# Fitting a minibinder to an archaeal PqqD family protein

A methionine lies among valines and isoleucines on the helical face of our target, a PqqD family protein from Archaea. We follow a 92-residue minibinder against this face and the strands beside it.

Target sequence: MELEKLYKKGNVARAEDGSLLLVNDDKVAYSVNEVVIMIWDVCNGISFKELVNVIASSSGEDTAQLKPALEGLINEMVEAKLIEIR

Starting binder: DIEEIRAEHYRAGRGGIYPNTEPARKLRDYILFWLARQYKDAEDRDERERLKIQLLRAANGNHDREELLRVLSRVMGEEDARRFVDEYFASQ

The predicted pose of the binder on its target:
């Protein structure tokens, strides 16, 4: 359970073929889908715990699978310099 | 508001960033619930239209009408969910 804050970095862009990209400050672009962009976009100083709660509260479902999936995604975006942990 | 970027202005990272395969379906469902809730609760017409477009995009790749209908009905009600699902599959 993480209490540190998540901050999105970079910008969303569309490639010439119409595909969605997240481009970090080093101009490295990663292909993404709408789900990834939406999760990235809400990372504006909220904690991982808060992010899980925001997403889970809408579904009414058990969060057992949500947390590990979301944590894996967040870690990938940190590695890609698209999220900064502060 | 997504701007086009030319290939000469970036380089590709290591593959894409996507939810992993098994949890990806669950994470997509959670996002669909989240968007559908916002759509149901939105009062502004332009905001509702924007949310509908986002919902259609988040649903992309879903081939099972009955499953999509079941997922959305839990949040936006059966009538609204049916209209959305019909529009989605008509656009495929």
């Amino acid at each position: 359970m993480e209490l540190e804050k998540l901050y999105k970095k970079g910008n969303v862009a569309r490639a010439e073929d119409g595909s969605l990209l997240l481009v970090n400050d080093d101009k490295v672009a990663y292909s993404v889908n709408e789900v990834v962009i939406m999760i990235w976009d809400v990372c504006n100083g909220i904690s991982f715990k808060e992010l899980v709660n925001v997403i889970a509260s809408s579904s009414g479902e058990d969060t057992a699978q949500l947390k590990p999936a979301l944590e894996g995604l967040i870690n990938e975006m940190v590695e890609a310099k698209l999220i900064e942990i502060r | 508001d997504i701007e086009e970027i030319r290939a000469e202005h970036y380089r590709a990272g290591r593959g894409g960033i996507y939810p992993n395969t098994e949890p990806a379906r669950k994470l997509r469902d959670y996002i669909l619930f989240w968007l559908a809730r916002q759509y149901k609760d939105a009062e502004d017409r332009d905001e509702r239209e924007r949310l509908k477009i986002q919902l259609l995009r988040a649903a992309n790749g879903n081939h099972d009408r009955e499953e999509l209908l079941r997922v959305l009905s839990r949040v936006m009600g059966e009538e609204d969910a049916r209209r959305f699902v019909d529009e989605y599959f008509a656009s495929q």

All structures and changes in binding described here are computed, not measured.

The binder's long opening loop runs along the target's strands. Its first helix lies across the methionine, target M38, and its second passes target E34. Each round mutates the best binder so far, called the reference.

## The first helix and the opening loop

Round 1 makes D29->K, at a first-helix position with no steady target contact. Predicted affinity improves, and this variant becomes the reference. The lysine forms a salt bridge with target E61, so reversing the charge probably suits this acidic neighbor.

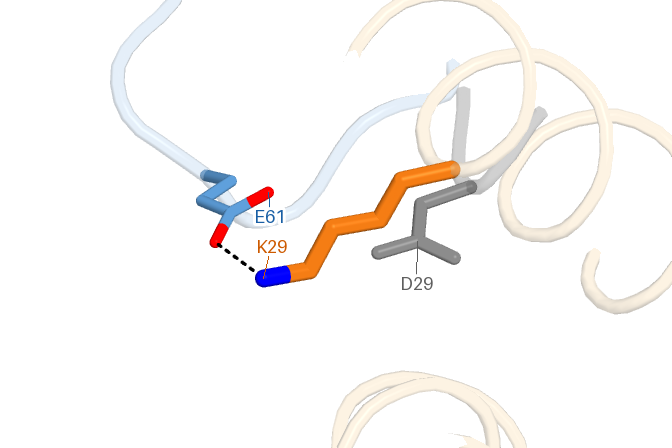
D29->K beside target E61, with the old side chain gray, the new one orange and target residues blue. Here and below, any dashes link polar atoms that lie close in one sampled model; a bond that most other predictions lack is treated as absent in the text.

Round 2 combines Y30->M and L35->Y. The tyrosine hydrogen-bonds to the backbone of target D62 and touches T63 and L66, while the leucine rests on target M38. Following these mutations, the binder is expected to bind far less tightly. No reliable placement emerges, so contacts cannot explain the loss, though a large ring might crowd target M38.

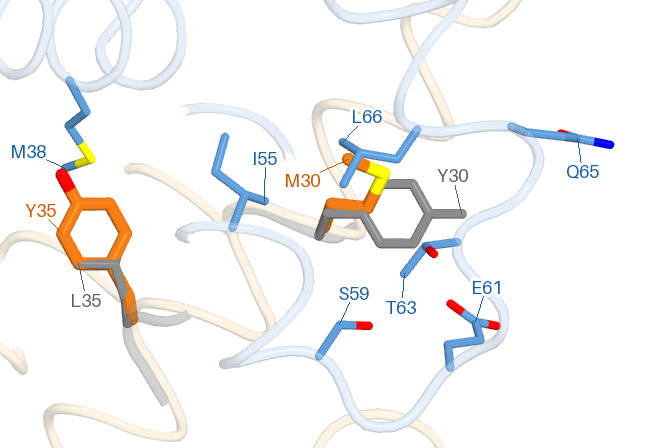
Y30->M and L35->Y laid onto the reference pose, near target M38, T63 and L66.

Round 3 changes the loop with E3->W and A12->M. E3 pairs its backbone with target R14, and A12 grazes target V28 and A29. The predicted outcome is essentially no change, and the reference stays. The tryptophan reaches target V12, E34, I37, M38 and D41, and the methionine meets target L21 and A29. Lost contacts at binder I2 and E4 may offset these gains.

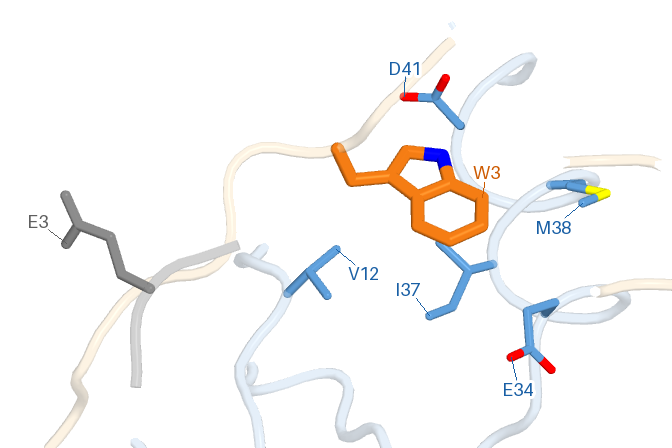
E3->W near target V12, E34, I37, M38 and D41, with the old binder laid onto the new pose.

Round 4 pairs A7->I with R28->S. The alanine brushes target E16, and the arginine lies against target V35. In the model, the variant underperforms the reference. The isoleucine finds no steady partner, the serine hardly reaches V35, and binder Y10 slips off target L21 and A29. Looser packing is a plausible cause.

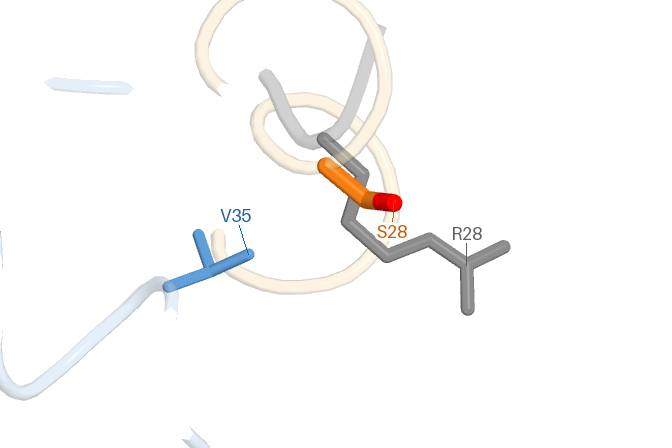
R28->S beside target V35.

## The second helix and its surroundings

Round 5 tries G15->F and R57->H. The loop glycine has no steady contact, while the arginine lies against target E34. Computed affinity declines. The complex has no dependable pose, leaving the cause open, although the loop may lack room for a ring.

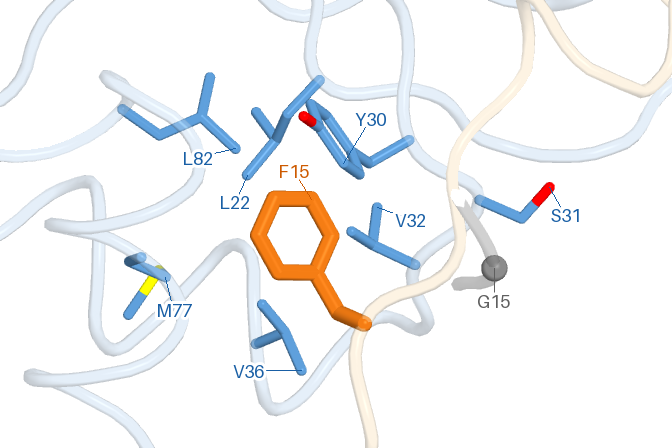
G15->F laid onto the reference pose, near target Y30, V32, V36 and M77.

Round 6 introduces Q54->R and A58->V. The glutamine touches target M38, and the alanine has no steady partner. The binder is now predicted to bind more tightly, and both mutations are kept. R54 retains the M38 contact and forms a salt bridge with target E34, while V58 packs against target E34 and V35. Charge pairing and a better-filled gap could both contribute.

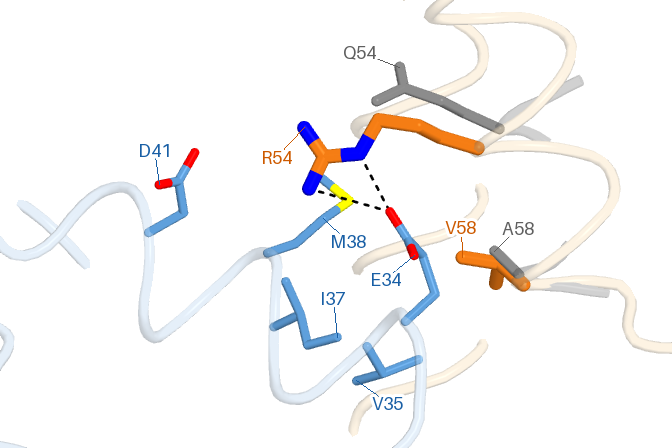
Q54->R and A58->V near target E34, V35 and M38.

Round 7 makes E4->T, Y30->A and L35->A. E4 touches target E16, L35 touches target M38, and Y30 meets the target's D62 backbone, T63, Q65 and L66. The computed outcome is an improvement, and all three carry forward. T4 and A35 keep their partners, while A30 keeps only L66. Binder Y18 gains target V32 and N33, although the K29 salt bridge disappears.

Smaller side chains may let the helix settle, and the threonine removes a negative charge near target E16. Since binder Y30 proves dispensable here, suspicion for round 2 shifts toward L35->Y.

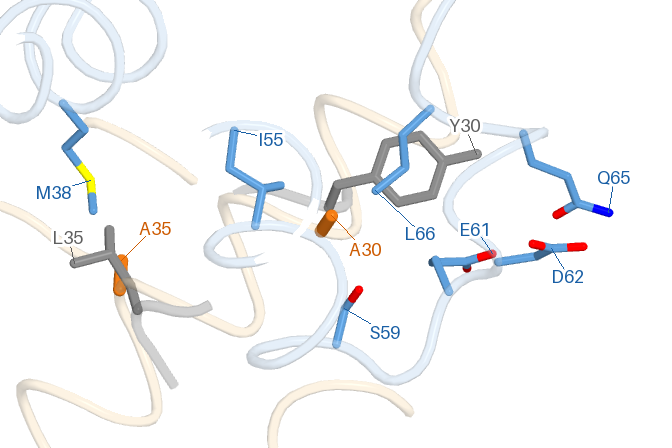
Y30->A and L35->A near target M38, D62, Q65 and L66.

Round 8 tests Y10->L with R54->Y. Y10 covers target L21 and A29, and R54 pairs with target E34 while touching M38. Modelled binding falls far below the reference. The leucine trades target L21 for V23, and the new tyrosine touches target I37 and M38 but cannot form a salt bridge. Either loss could matter.

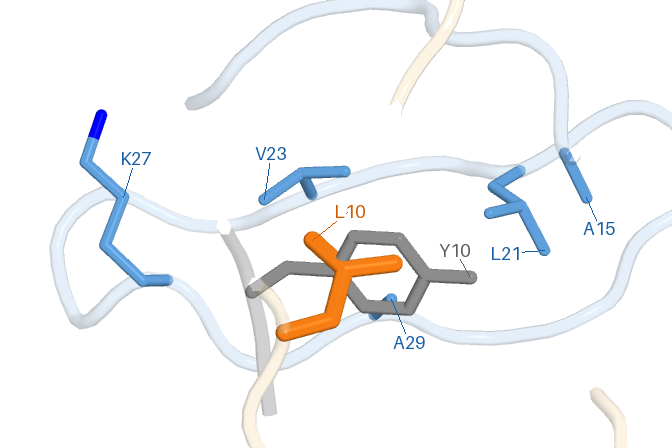
Y10->L near target L21, V23 and A29.

Round 9 brings A12->Y and V58->R. A12 skims target V28 and A29, and V58 sits against target E34. Predicted affinity drops sharply. The tyrosine reaches target L21 and the arginine touches target E34 and I37, but binder R54 loses its packing against E34. The long arginine may crowd a spot that valine fits.

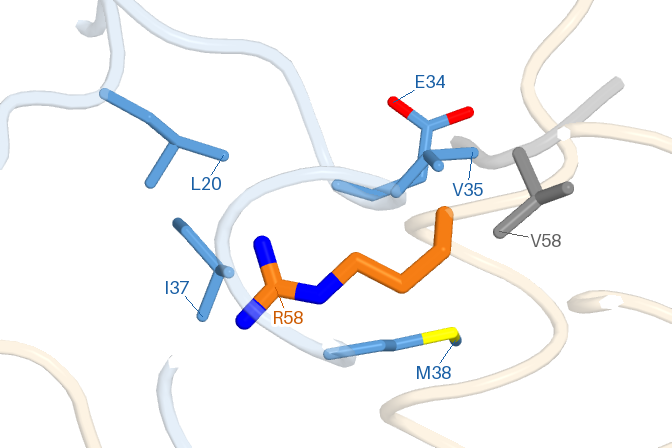
V58->R near target E34, V35 and I37.

## The hydrophobic face and the loop beside it

Round 10 makes I31->V and W34->Y. I31 contacts target V35, M38, I39 and I55, while W34 spans target M38, V42, V54, I55 and S58. The variant is expected to bind about as tightly as the reference and is not kept. Both new residues lose I55, and the tyrosine also loses S58. Enough hydrophobic contact apparently survives.

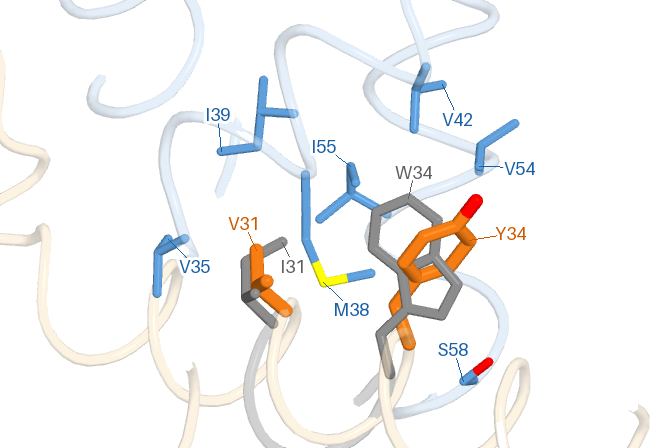
W34->Y and I31->V near target V35, M38, I39, V42, V54 and I55.

Round 11 combines I17->Y, F33->L and W34->E. I17 touches target Y30, V36 and M77 and pairs its backbone with target S31. F33 rests on target S59, and W34 covers the patch just described. The predicted outcome is a large decline.

The new tyrosine holds no steady contact, while the leucine touches target S58 and S59. The glutamate hydrogen-bonds to target S58 but keeps only M38 of the hydrophobic partners. A dislodged loop and a charge on a greasy surface are both likely costs.

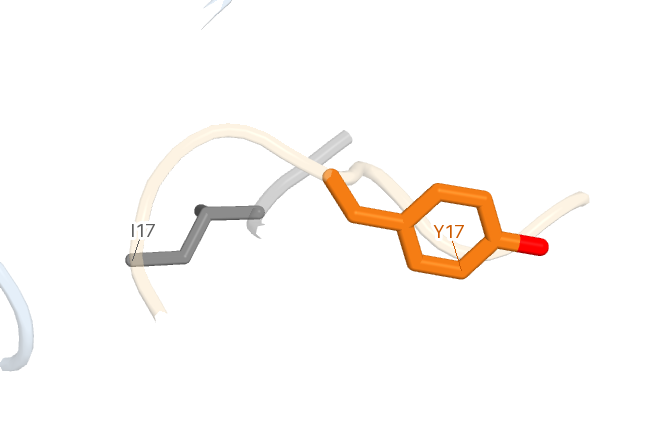
I17->Y, with the old binder laid onto the new pose and no target residue close enough to draw.

Round 12 tries G15->A, L27->K and F33->L. G15 grazes target Y30, L27 nestles among target I39, I55, A69 and L70, and F33 touches target S59. Computed binding is much weaker than the reference's. With no trustworthy pose, contacts offer no explanation, but burying a lysine in that pocket should be costly.

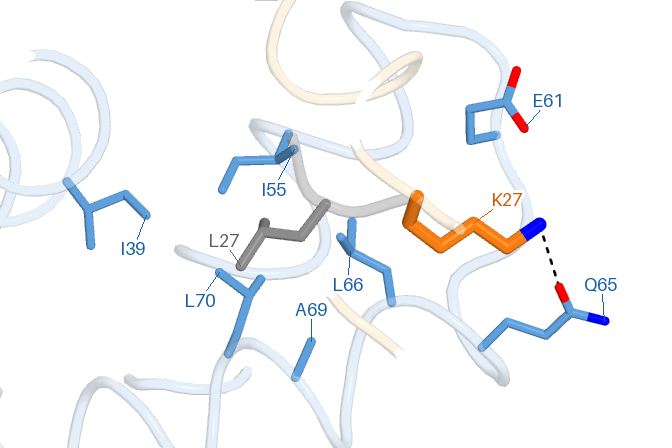
L27->K among target I39, I55, A69 and L70.

Round 13 pairs L27->I, in the same pocket, with R57->W, which replaces a salt-bridge partner of target E34. Predicted affinity declines steeply. The isoleucine keeps target A69 and L70 but loses I39 and I55, suggesting that shape matters as well as hydrophobicity. The tryptophan touches target E34 and I37 without pairing charges, which may add to the loss.

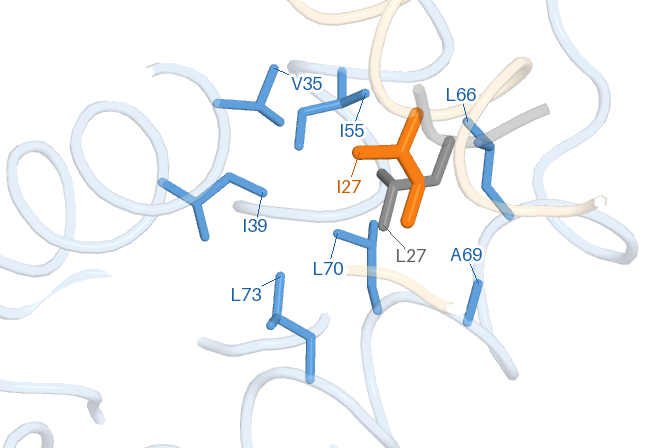
L27->I near target I39, I55, A69 and L70.

Round 14 makes I31->V again, now with F33->S. I31 touches target V35, M38, I39 and I55, and F33 touches target S59. Tighter binding is expected, and the variant becomes the reference. The valine gives up only I55, and the serine still meets S59. A small polar residue may suit that polar rim better than a ring, but the contacts show no clear gain and neither mutation is tested alone.

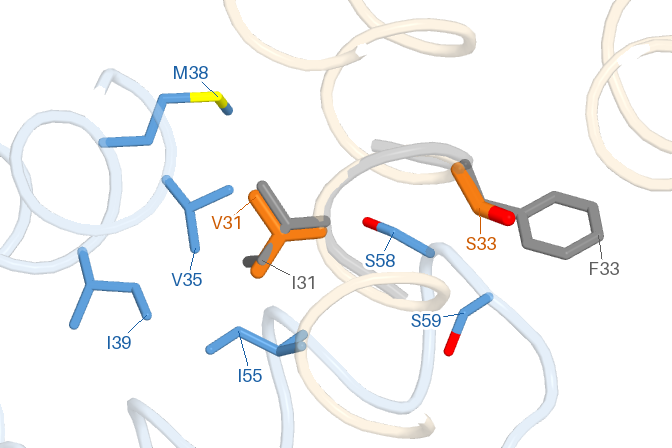
I31->V and F33->S near target V35, M38, I39, I55 and S59.

Round 15 introduces Y10->Q, L27->M and Q38->L. Y10 covers target L21 and A29, L27 fills its pocket, and Q38 brushes target M38. The modelled outcome is a decline. The new glutamine scarcely reaches its partners, and the new leucine still only brushes M38. The methionine gains target L73 but loses I39 and I55. Both the loop and the pocket appear less well fitted.

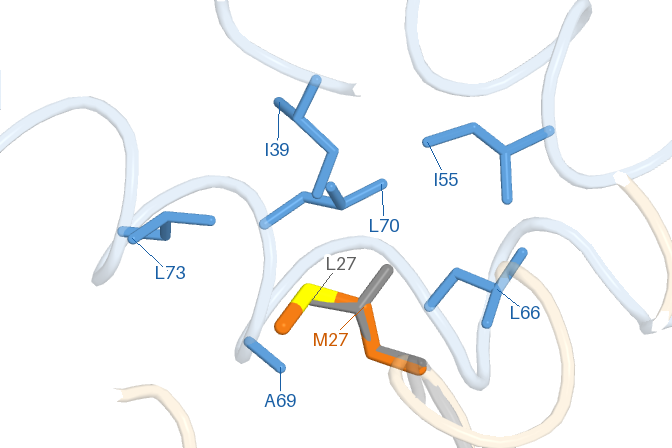
L27->M near target I39, I55, A69, L70 and L73.

Round 16 tests K26->P and Q38->M. The lysine hydrogen-bonds to target Q65, and the glutamine lightly touches target M38. Predicted binding roughly matches the reference, which stays. The proline touches Q65 without the hydrogen bond, and the new methionine remains peripheral. That bond probably contributes little.

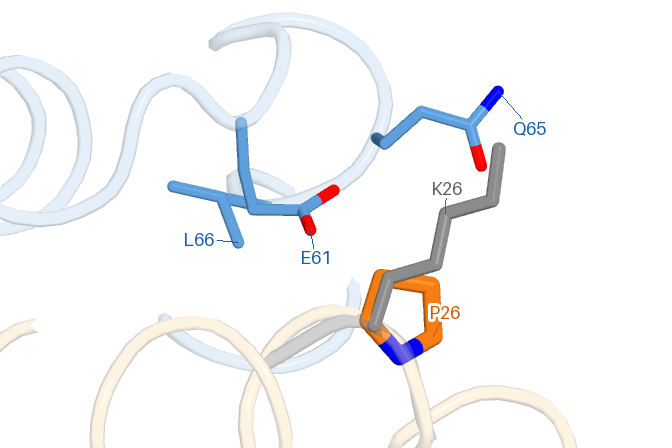
K26->P near target E61, Q65 and L66.

Round 17 makes I17->H and N20->K. I17 holds target Y30, S31, V36 and M77, while N20 skims target N33. Computed affinity declines. Neither new residue keeps a steady contact, the pose shifts, and binder R11 loses its hydrogen bonds to the backbone of target D26 and K27. As in round 11, replacing I17 with a ring may unseat the loop.

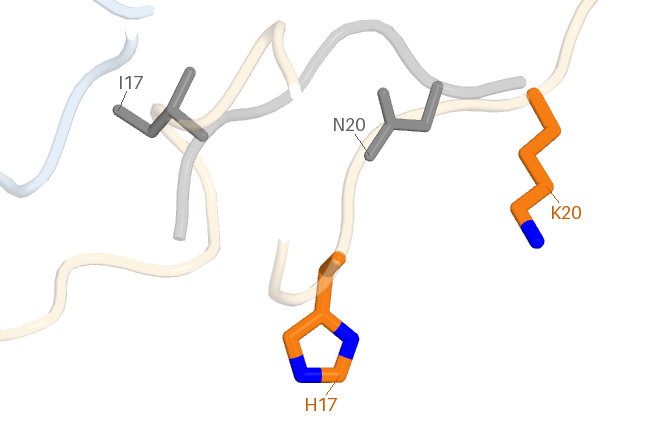
I17->H and N20->K, with the old binder laid onto the new pose and no target residue close enough to draw.

Round 18 combines T4->R and W34->F. T4 touches target E16, and W34 spans target M38, I39, V42, V54, I55 and S58. The variant is expected to bind less tightly. The arginine lands near the like charge of target R14, and the phenylalanine loses I39 and S58. Since a smaller ring is tolerated in round 10, repulsion may account for much of the decline.

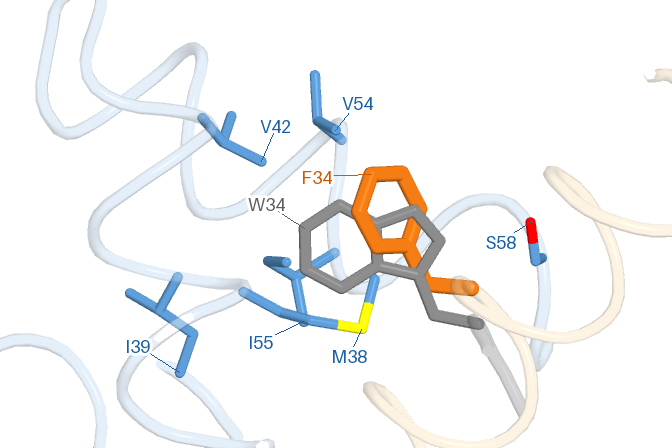
W34->F near target M38, I39, V42, V54, I55 and S58.

## What this target wants from a binder

The best design is that of round 14, carrying E4->T, D29->K, Y30->A, I31->V, F33->S, L35->A, Q54->R and A58->V. It is predicted to bind far better than the starting binder, with a confidently modelled interface.

Final binder: DIETIRAEHYRAGRGGIYPNTEPARKLRKAVLSWAARQYKDAEDRDERERLKIRLLRVANGNHDREELLRVLSRVMGEEDARRFVDEYFASQ

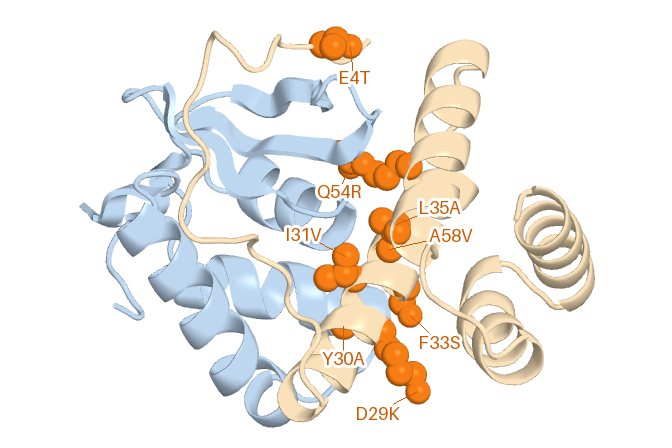
The final complex, with the target pale blue, the binder pale orange and side chains that differ from the start as orange spheres.

Most mutations come in groups, so preferences at single positions are inferences. Along the target's strands, the predictions favor a loop that pairs its backbone with target R14, K27, A29 and S31. Binder Y10 covers target L21 and A29, and binder I17 fits against target Y30, V36 and M77.

On the helical face, they favor leucine at binder position 27, a branched hydrophobic residue at 31, and tryptophan or perhaps tyrosine at 34, with small side chains at 30, 33 and 35. Around target E34, they favor arginines at binder positions 54 and 57 and a compact valine at 58. Lysine at 29 helps when introduced, though its salt bridge does not persist.

The predictions argue against charges at binder positions 27 and 34, rings at 17, added bulk at 35, long side chains at 58, replacing G15, and positive charge beside target R14.